The target is a TrfB transcriptional repressor protein domain-containing protein from Pseudomonadota.

Target sequence: MRGKKRLTAQEFETIRPYLSRLKERNIHAIYQILVEGRKQTDVADELGVTTKAVSQMVGKAWQSHIERGERPEGWMSLSVTLPPDMAEIVKDMERKARENLTKGHS

Starting nanobody, numbered sequentially along the chain: EVQLVESGGGLVQAGGSLRLSCAASGSISNFYMSRWYRQAPGKQRELVASIYSDGFTIYVDSVKGRFTISRDNAENTLYLQMNSLKPEDTAVYYCWDSVDRSYEISYWGQGTQVTVSS

Predicted complex (target, then binder):
């Protein structure tokens, strides 16, 4: 069972400028899923698209949150150019660090 | 030059209501979205609510059901209706407008004080 990805309204609004290439309907759908917790299948039905299409756009929005979301107090941002295998390691390190924030102190 | 001017702040008893207004002093032919933010003493400025040009609204959990954001496009005025006010709503409230989807052309107001006494 995969974990449910959720954002607060403030976290969503922080990544909003990075969603500017999406149509407004899709931006609002992402909000309804990630912030309000609506089922992707229900939203796909409303939009008249496949659930796969909804899942892909939600995944891109979530990735924007991981890469460009609110910076926790005391964190630093770095710009790097790395070989692909090392870039994946660095992305994984940041993802795990952010996961620890949502779990509290650990 | 565009300036945003907030009004409607003041002192109110817990449980009371206030309506904030934010008027543009210049000509804004387009806008993409508007927001209210607030900053309590010793805290960072935080989002309260957003309204998009198509009428879509977003609220933070702490104000859902109590606050209503709206915009009169003909008068170019943003509103925040605040009901069931609590002492923790005490803050300086700021309006913010963005003309474009990437927030490259945006404006802040000077702020209006809201104080909720218990």
């Amino acid at each position: 069972m995969r974990g449910k990805k959720r954002l607060t309204a403030q976290e969503f609004e922080t990544i909003r400028p990075y969603l500017s290439r999406l149509k407004e309907r899709n931006i609002h759908a992402i909000y309804q899923i990630l912030v309000e917790g609506r089922k992707q299948t229900d939203v796909a039905d409303e939009l008249g698209v496949t659930t796969k299409a909804v899942s892909q756009m939600v995944g891109k929005a979530w990735q924007s949150h991981i890469e460009r979301g609110e910076r926790p107090e005391g964190w630093m941002s770095l710009s790097v150019t790395l070989p692909p295998d090392m870039a994946e390691i660095v992305k994984d390190m940041e993802r795990k660090a952010r996961e620890n924030l949502t779990k509290g102190h650990s | 030059e565009v300036q945003l001017v907030e009004s409607g702040g003041g002192l109110v008893q817990a449980g009371g209501s206030l309506r904030l207004s934010c008027a543009a002093s210049g000509s804004i032919s387009n806008f993409y979205m508007s927001r209210w933010y607030r900053q309590a003493p010793g805290k960072q400025r935080e989002l309260v609510a957003s309204i998009y040009s198509d009428g879509f609204t977003i609220y933070v959990d702490s104000v859902k059901g109590r606050f209503t954001i709206s915009r009169d496009n003909a008068e170019n005025t943003l509103y925040l209706q605040m009901n069931s006010l609590k002492p923790e709503d005490t803050a300086v409230y700021y309006c913010w407008d963005s003309v474009d989807r990437s927030y490259e052309i945006s404006y802040w107001g000077q702020g209006t004080q809201v104080t909720v006494s218990s």

All structures and effects here come from computer prediction, not measurement, and real binding may differ.

The first mutant is Y59D, in the nanobody's CDR2, where the tyrosine only grazes target residues A9 and Y31. Predicted affinity falls, and the model cannot place the mutant reliably on the target. Such light contacts do not explain the loss, though the ring may help support the nanobody's own structure. The starting design remains the parent sequence, the best so far and the basis for each mutant.

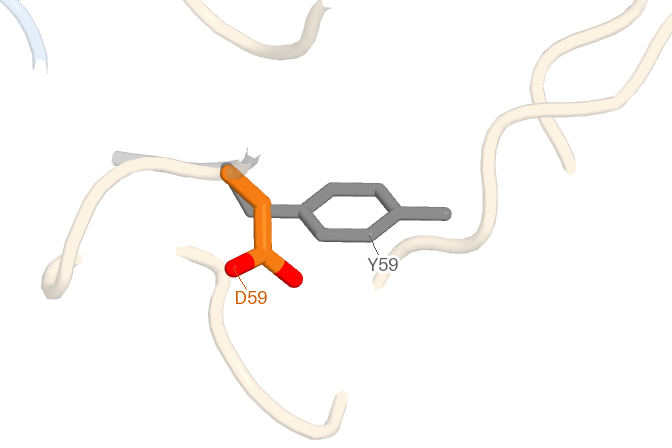
Y59D, with no target residue near enough to draw; close-ups show the old side chain in gray, the new one in orange and target residues in blue. Dashes in these pictures mark polar contacts in a single prediction; the discussion ignores those that don't recur across predictions.

V99P changes a CDR3 valine that makes no consistent contact with the target. The modelled interface is about as good as before, so the mutation is not kept. Proline makes no lasting contact either, although binder L47 now rests against target A9, and the backbone of binder R101 gains a hydrogen bond to target S20. The loop apparently tolerates proline's restricted backbone without benefiting from it.

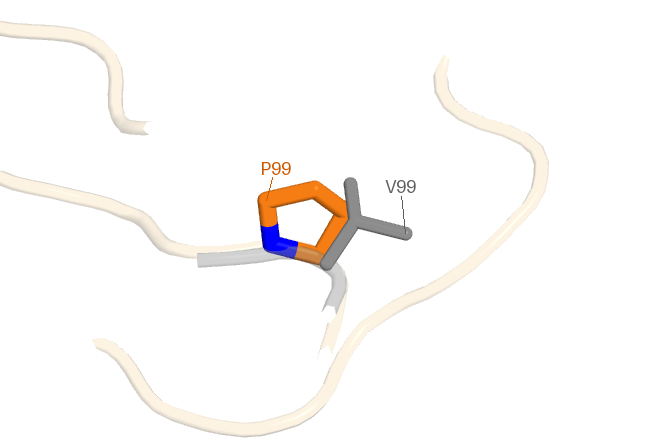
V99P, with no target residue within drawing range.

R101L replaces a CDR3 arginine that forms a salt bridge with target E24, hydrogen bonds to the backbone of target S20 and L22, and leans on S20. It also sits near the target's positively charged R16. Predicted affinity falls sharply, with no dependable binding pose. Leucine has neither a charge nor side-chain hydrogen bond donors, and losing these probably outweighs any relief from repulsion. The arginine stays.

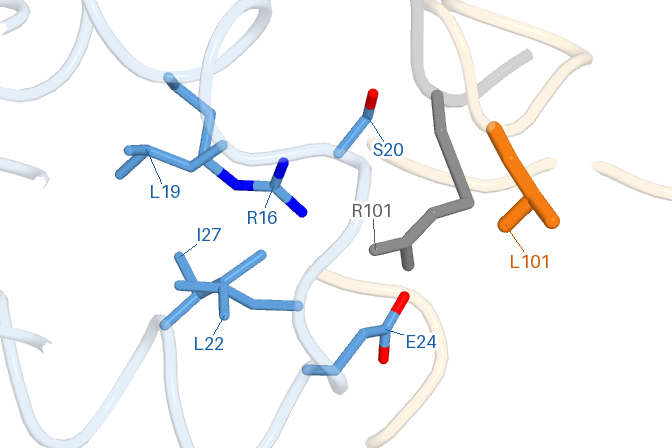
R101L beside target residues R16, S20, L22 and E24.

In CDR2, D54N alters an aspartate that lies close to another negative charge, target E24. This mutation is expected to reduce affinity greatly, and the model no longer settles on a complex. Asparagine is nearly the same size and removes the apparent clash of charges, so the contacts do not account for the result. D54 stays, and may matter for the shape of its loop.

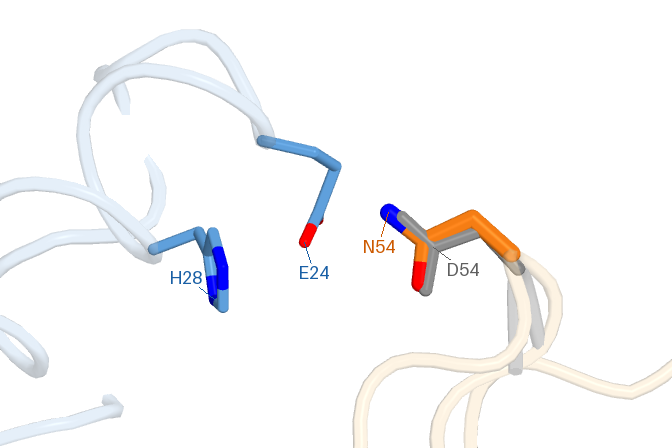
D54N with target E24 and H28.

S50L swaps out a small CDR2 serine that hydrogen bonds to target E13. The modelled interface deteriorates badly, leaving the nanobody's position uncertain. Binder R35 and Y52 also engage this glutamate, and leucine likely crowds that polar cluster while removing a hydroxyl from it. The parent sequence is unchanged.

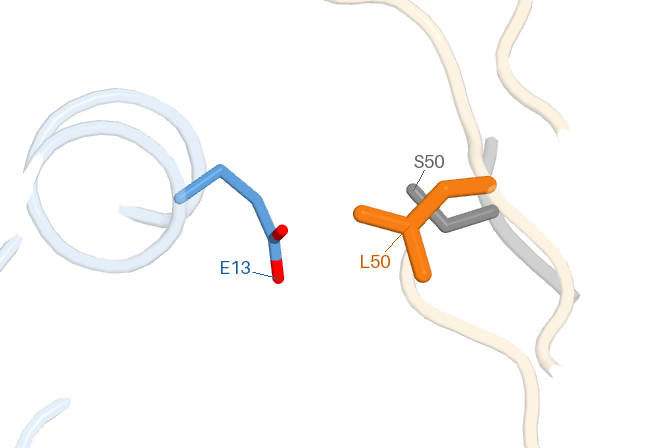
S50L next to target E13.

I58L is a conservative change to a CDR2 isoleucine nestled against target F12, E13 and Y31. Predicted affinity drops, and no trustworthy pose emerges, so isoleucine is retained. The two side chains are equally large but branch at different points, which suggests that this largely aromatic patch is sensitive to shape as well as hydrophobicity.

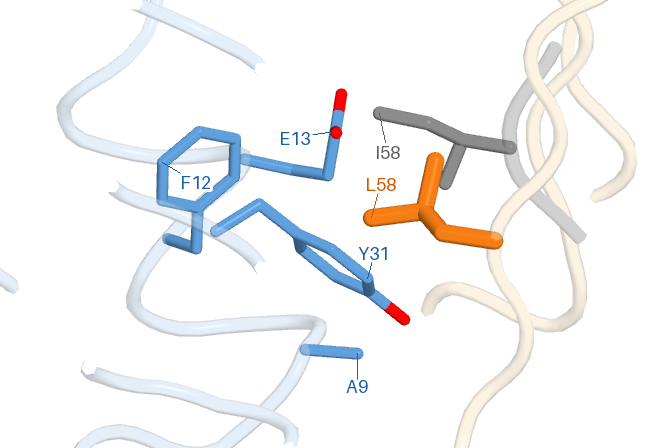
I58L among target residues A9, F12, E13 and Y31.

Back in CDR3, Y103R replaces a tyrosine that lies against target R16 and P17. A large loss of affinity is predicted, the docking becomes unreliable, and the mutant is dropped. A positive charge is probably unwelcome beside R16, and a poor partner for the nonpolar ring of P17.

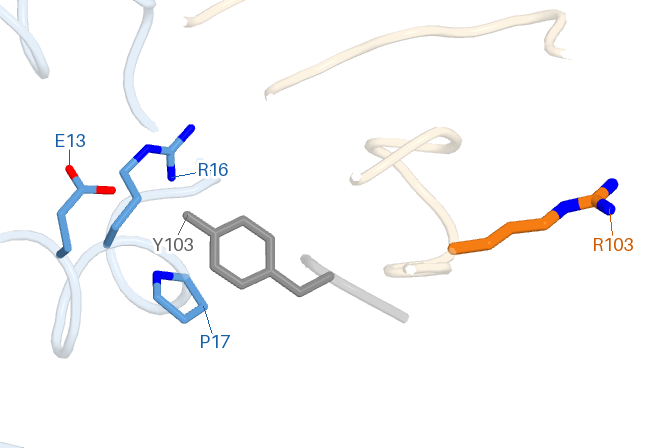
Y103R, overlaid on the parent's pose, with target E13, R16 and P17.

F56S takes away a CDR2 phenylalanine that rests on target H28 and Y31. The modelled interface gets worse, and the model is unsure where the nanobody belongs. Serine is likely too small and polar to cover those rings, so F56 remains.

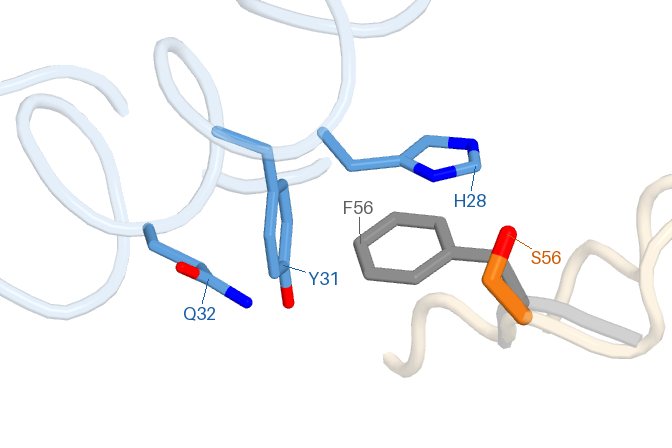
F56S, overlaid on the parent's pose, with target H28, Y31 and Q32.

R101T returns to the arginine that pairs with target E24 and bonds to the backbone of S20 and L22. Predicted affinity falls, though less steeply than with leucine, and again there is no reliable pose. Threonine is polar but short and neutral. Both substitutions point to a need for arginine's reach and charge, and the parent sequence keeps it.

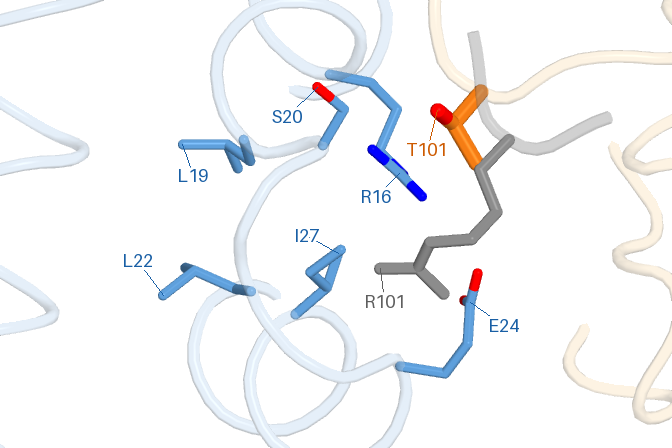
R101T near target R16, S20, L22 and E24.

M33V shortens a CDR1 methionine that only brushes target E13. It is expected to enhance affinity, and the mutant becomes the parent sequence. Valine has no persistent target contact, but binder Y52 now presses against E13. Meanwhile, binder Y32 stops resting on target R16, and binder R101 is no longer close to that like charge. The benefit seems indirect, perhaps because a compact residue lets its neighbours settle differently.

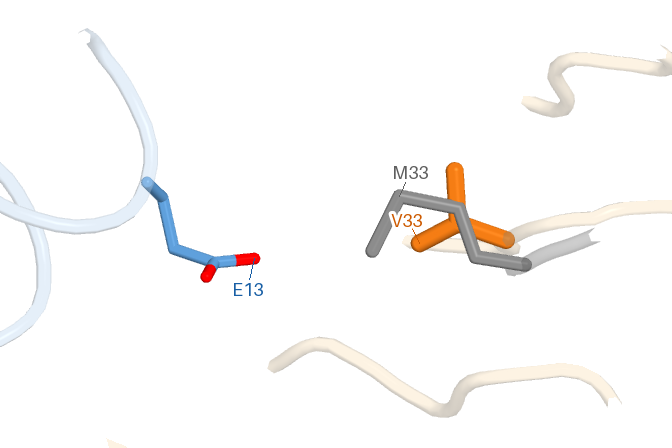
M33V with target E13.

S102W puts a large ring in place of a CDR3 serine that makes only glancing contact with target P17 and S20. The modelled interface improves, and W102 joins V33 in the parent sequence. The tryptophan lies against target S20, while the backbone of binder R101 gains a hydrogen bond to that serine. Binder Y32 leans on target R16 again, and R101 is back near R16. The ring probably helps by covering surface that serine could not reach.

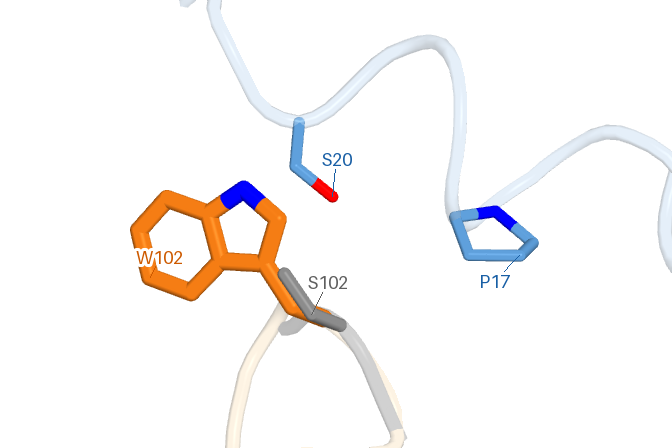
S102W beside target P17 and S20.

Y103L revisits the neighbouring tyrosine, still in contact with target R16 and P17. Predicted affinity rises, so L103 is carried forward too. Leucine keeps the contact with P17 and gives up the one with R16. Taken with the arginine mutant, this suggests that the position suits an uncharged, hydrophobic partner for the proline and does not need an aromatic ring.

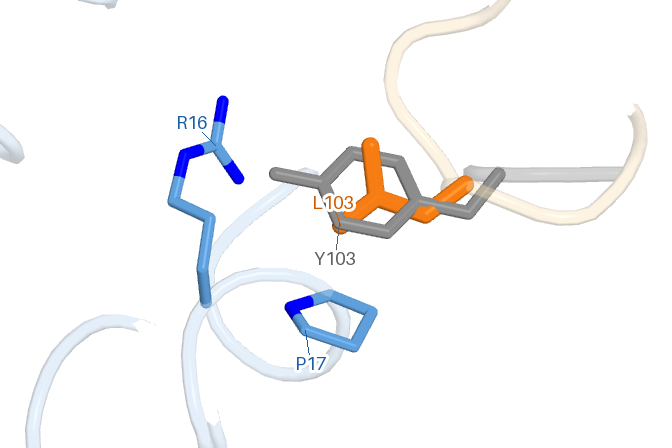
Y103L with target R16 and P17.

V99P is now tried in the updated parent sequence, where the valine still has no regular contact with the target. Once more, predicted affinity hardly moves. Proline also stays clear of the target, so this position appears tolerant in both backgrounds. Valine is kept.

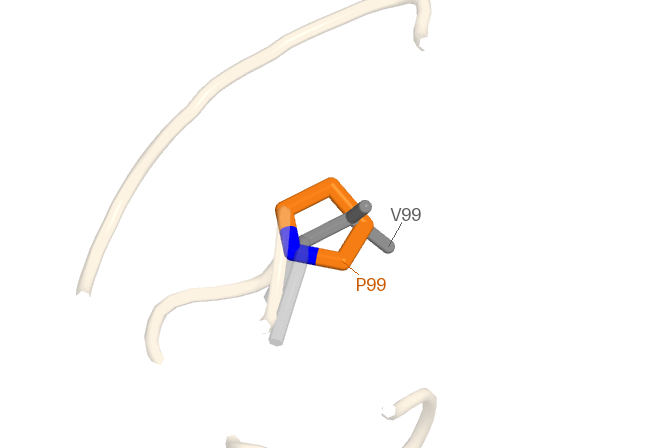
V99P in the updated parent, with no target residue close enough to show.

D54F replaces the aspartate near target E24, which in this parent also hydrogen bonds to target H28. The modelled interface deteriorates severely, and no convincing pose is found. Phenylalanine cannot make that bond and adds considerable bulk. Size alone is an unlikely explanation, since asparagine also fared poorly, so the carboxylate itself may be what counts. D54 is retained.

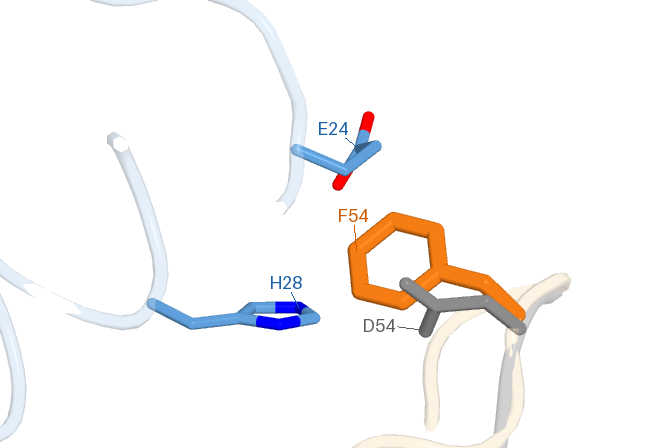
D54F, overlaid on the parent's pose, with target E24 and H28.

N30S changes a CDR1 asparagine with no sustained target contact. Affinity is expected to stay about the same, and the mutation is not adopted. Serine does not engage the target either, and although binder L47 loses its contact with target A9, that seems to matter little.

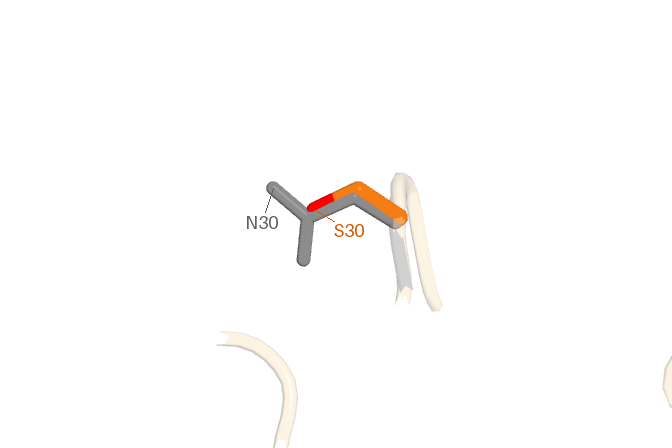
N30S, with no target residue near enough to be drawn.

Y52T removes a CDR2 tyrosine that hydrogen bonds to target E13 and lies against both E13 and R16. Predicted affinity falls a long way, and the model loses confidence in the complex. Threonine also has a hydroxyl, but probably cannot reach the glutamate or replace the ring's broad surface. The tyrosine stays.

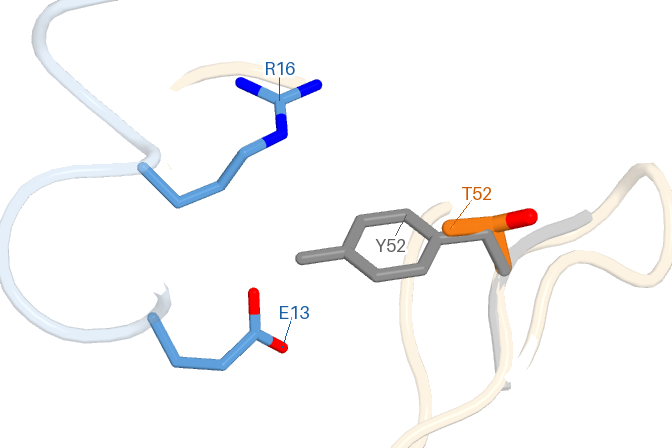
Y52T alongside target E13 and R16.

The best design overall is M33V+S102W+Y103L, with a confidently modelled interface and much higher predicted affinity than the starting nanobody.

Final sequence: EVQLVESGGGLVQAGGSLRLSCAASGSISNFYVSRWYRQAPGKQRELVASIYSDGFTIYVDSVKGRFTISRDNAENTLYLQMNSLKPEDTAVYYCWDSVDRWLEISYWGQGTQVTVSS

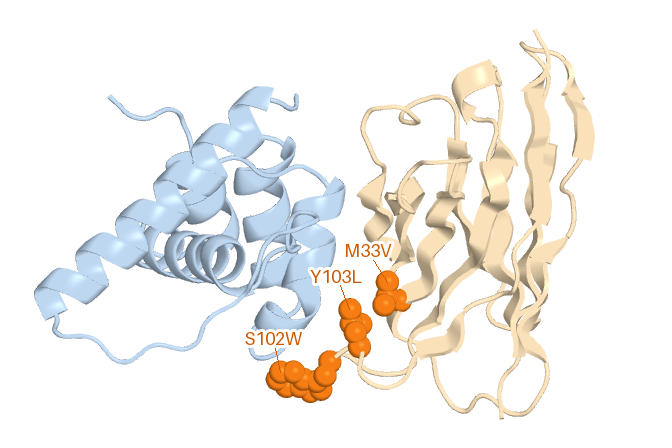
The final complex, with the target in pale blue, the nanobody in pale orange and the side chains that differ from the start as orange spheres.

For this target, the predictions favor a polar core with well-fitted hydrophobic contacts around it. Target E13 takes a salt bridge from binder R35 and hydrogen bonds from the small S50 and the aromatic Y52. Target E24 pairs with binder R101, whose long side chain also reaches the backbone of target S20 and L22. Binder Y32 hydrogen bonds to target R16 and E24, and in the framework, binder L47 lies against target A9, Q10 and E13 while K64 pairs with target E36. Y32, R35, L47 and K64 were never mutated, so their importance is inferred from contacts alone.

Around that core, the models prefer phenylalanine at binder position 56 against target H28 and Y31, and isoleucine at 58 against target F12 and Y31. They also favor tryptophan at 102 over target S20 and R21, leucine at 103 on target P17, and a compact valine at 33. Positions 30 and 99 show little preference among the residues tried.

The predictions argue against a positive charge at binder position 103, hydrophobic bulk at 50, and shorter side chains at 52, 56 or 101. They also favor leaving binder D54 and Y59 alone: a nearby like charge or a sparse set of contacts does not mean a residue is free to change.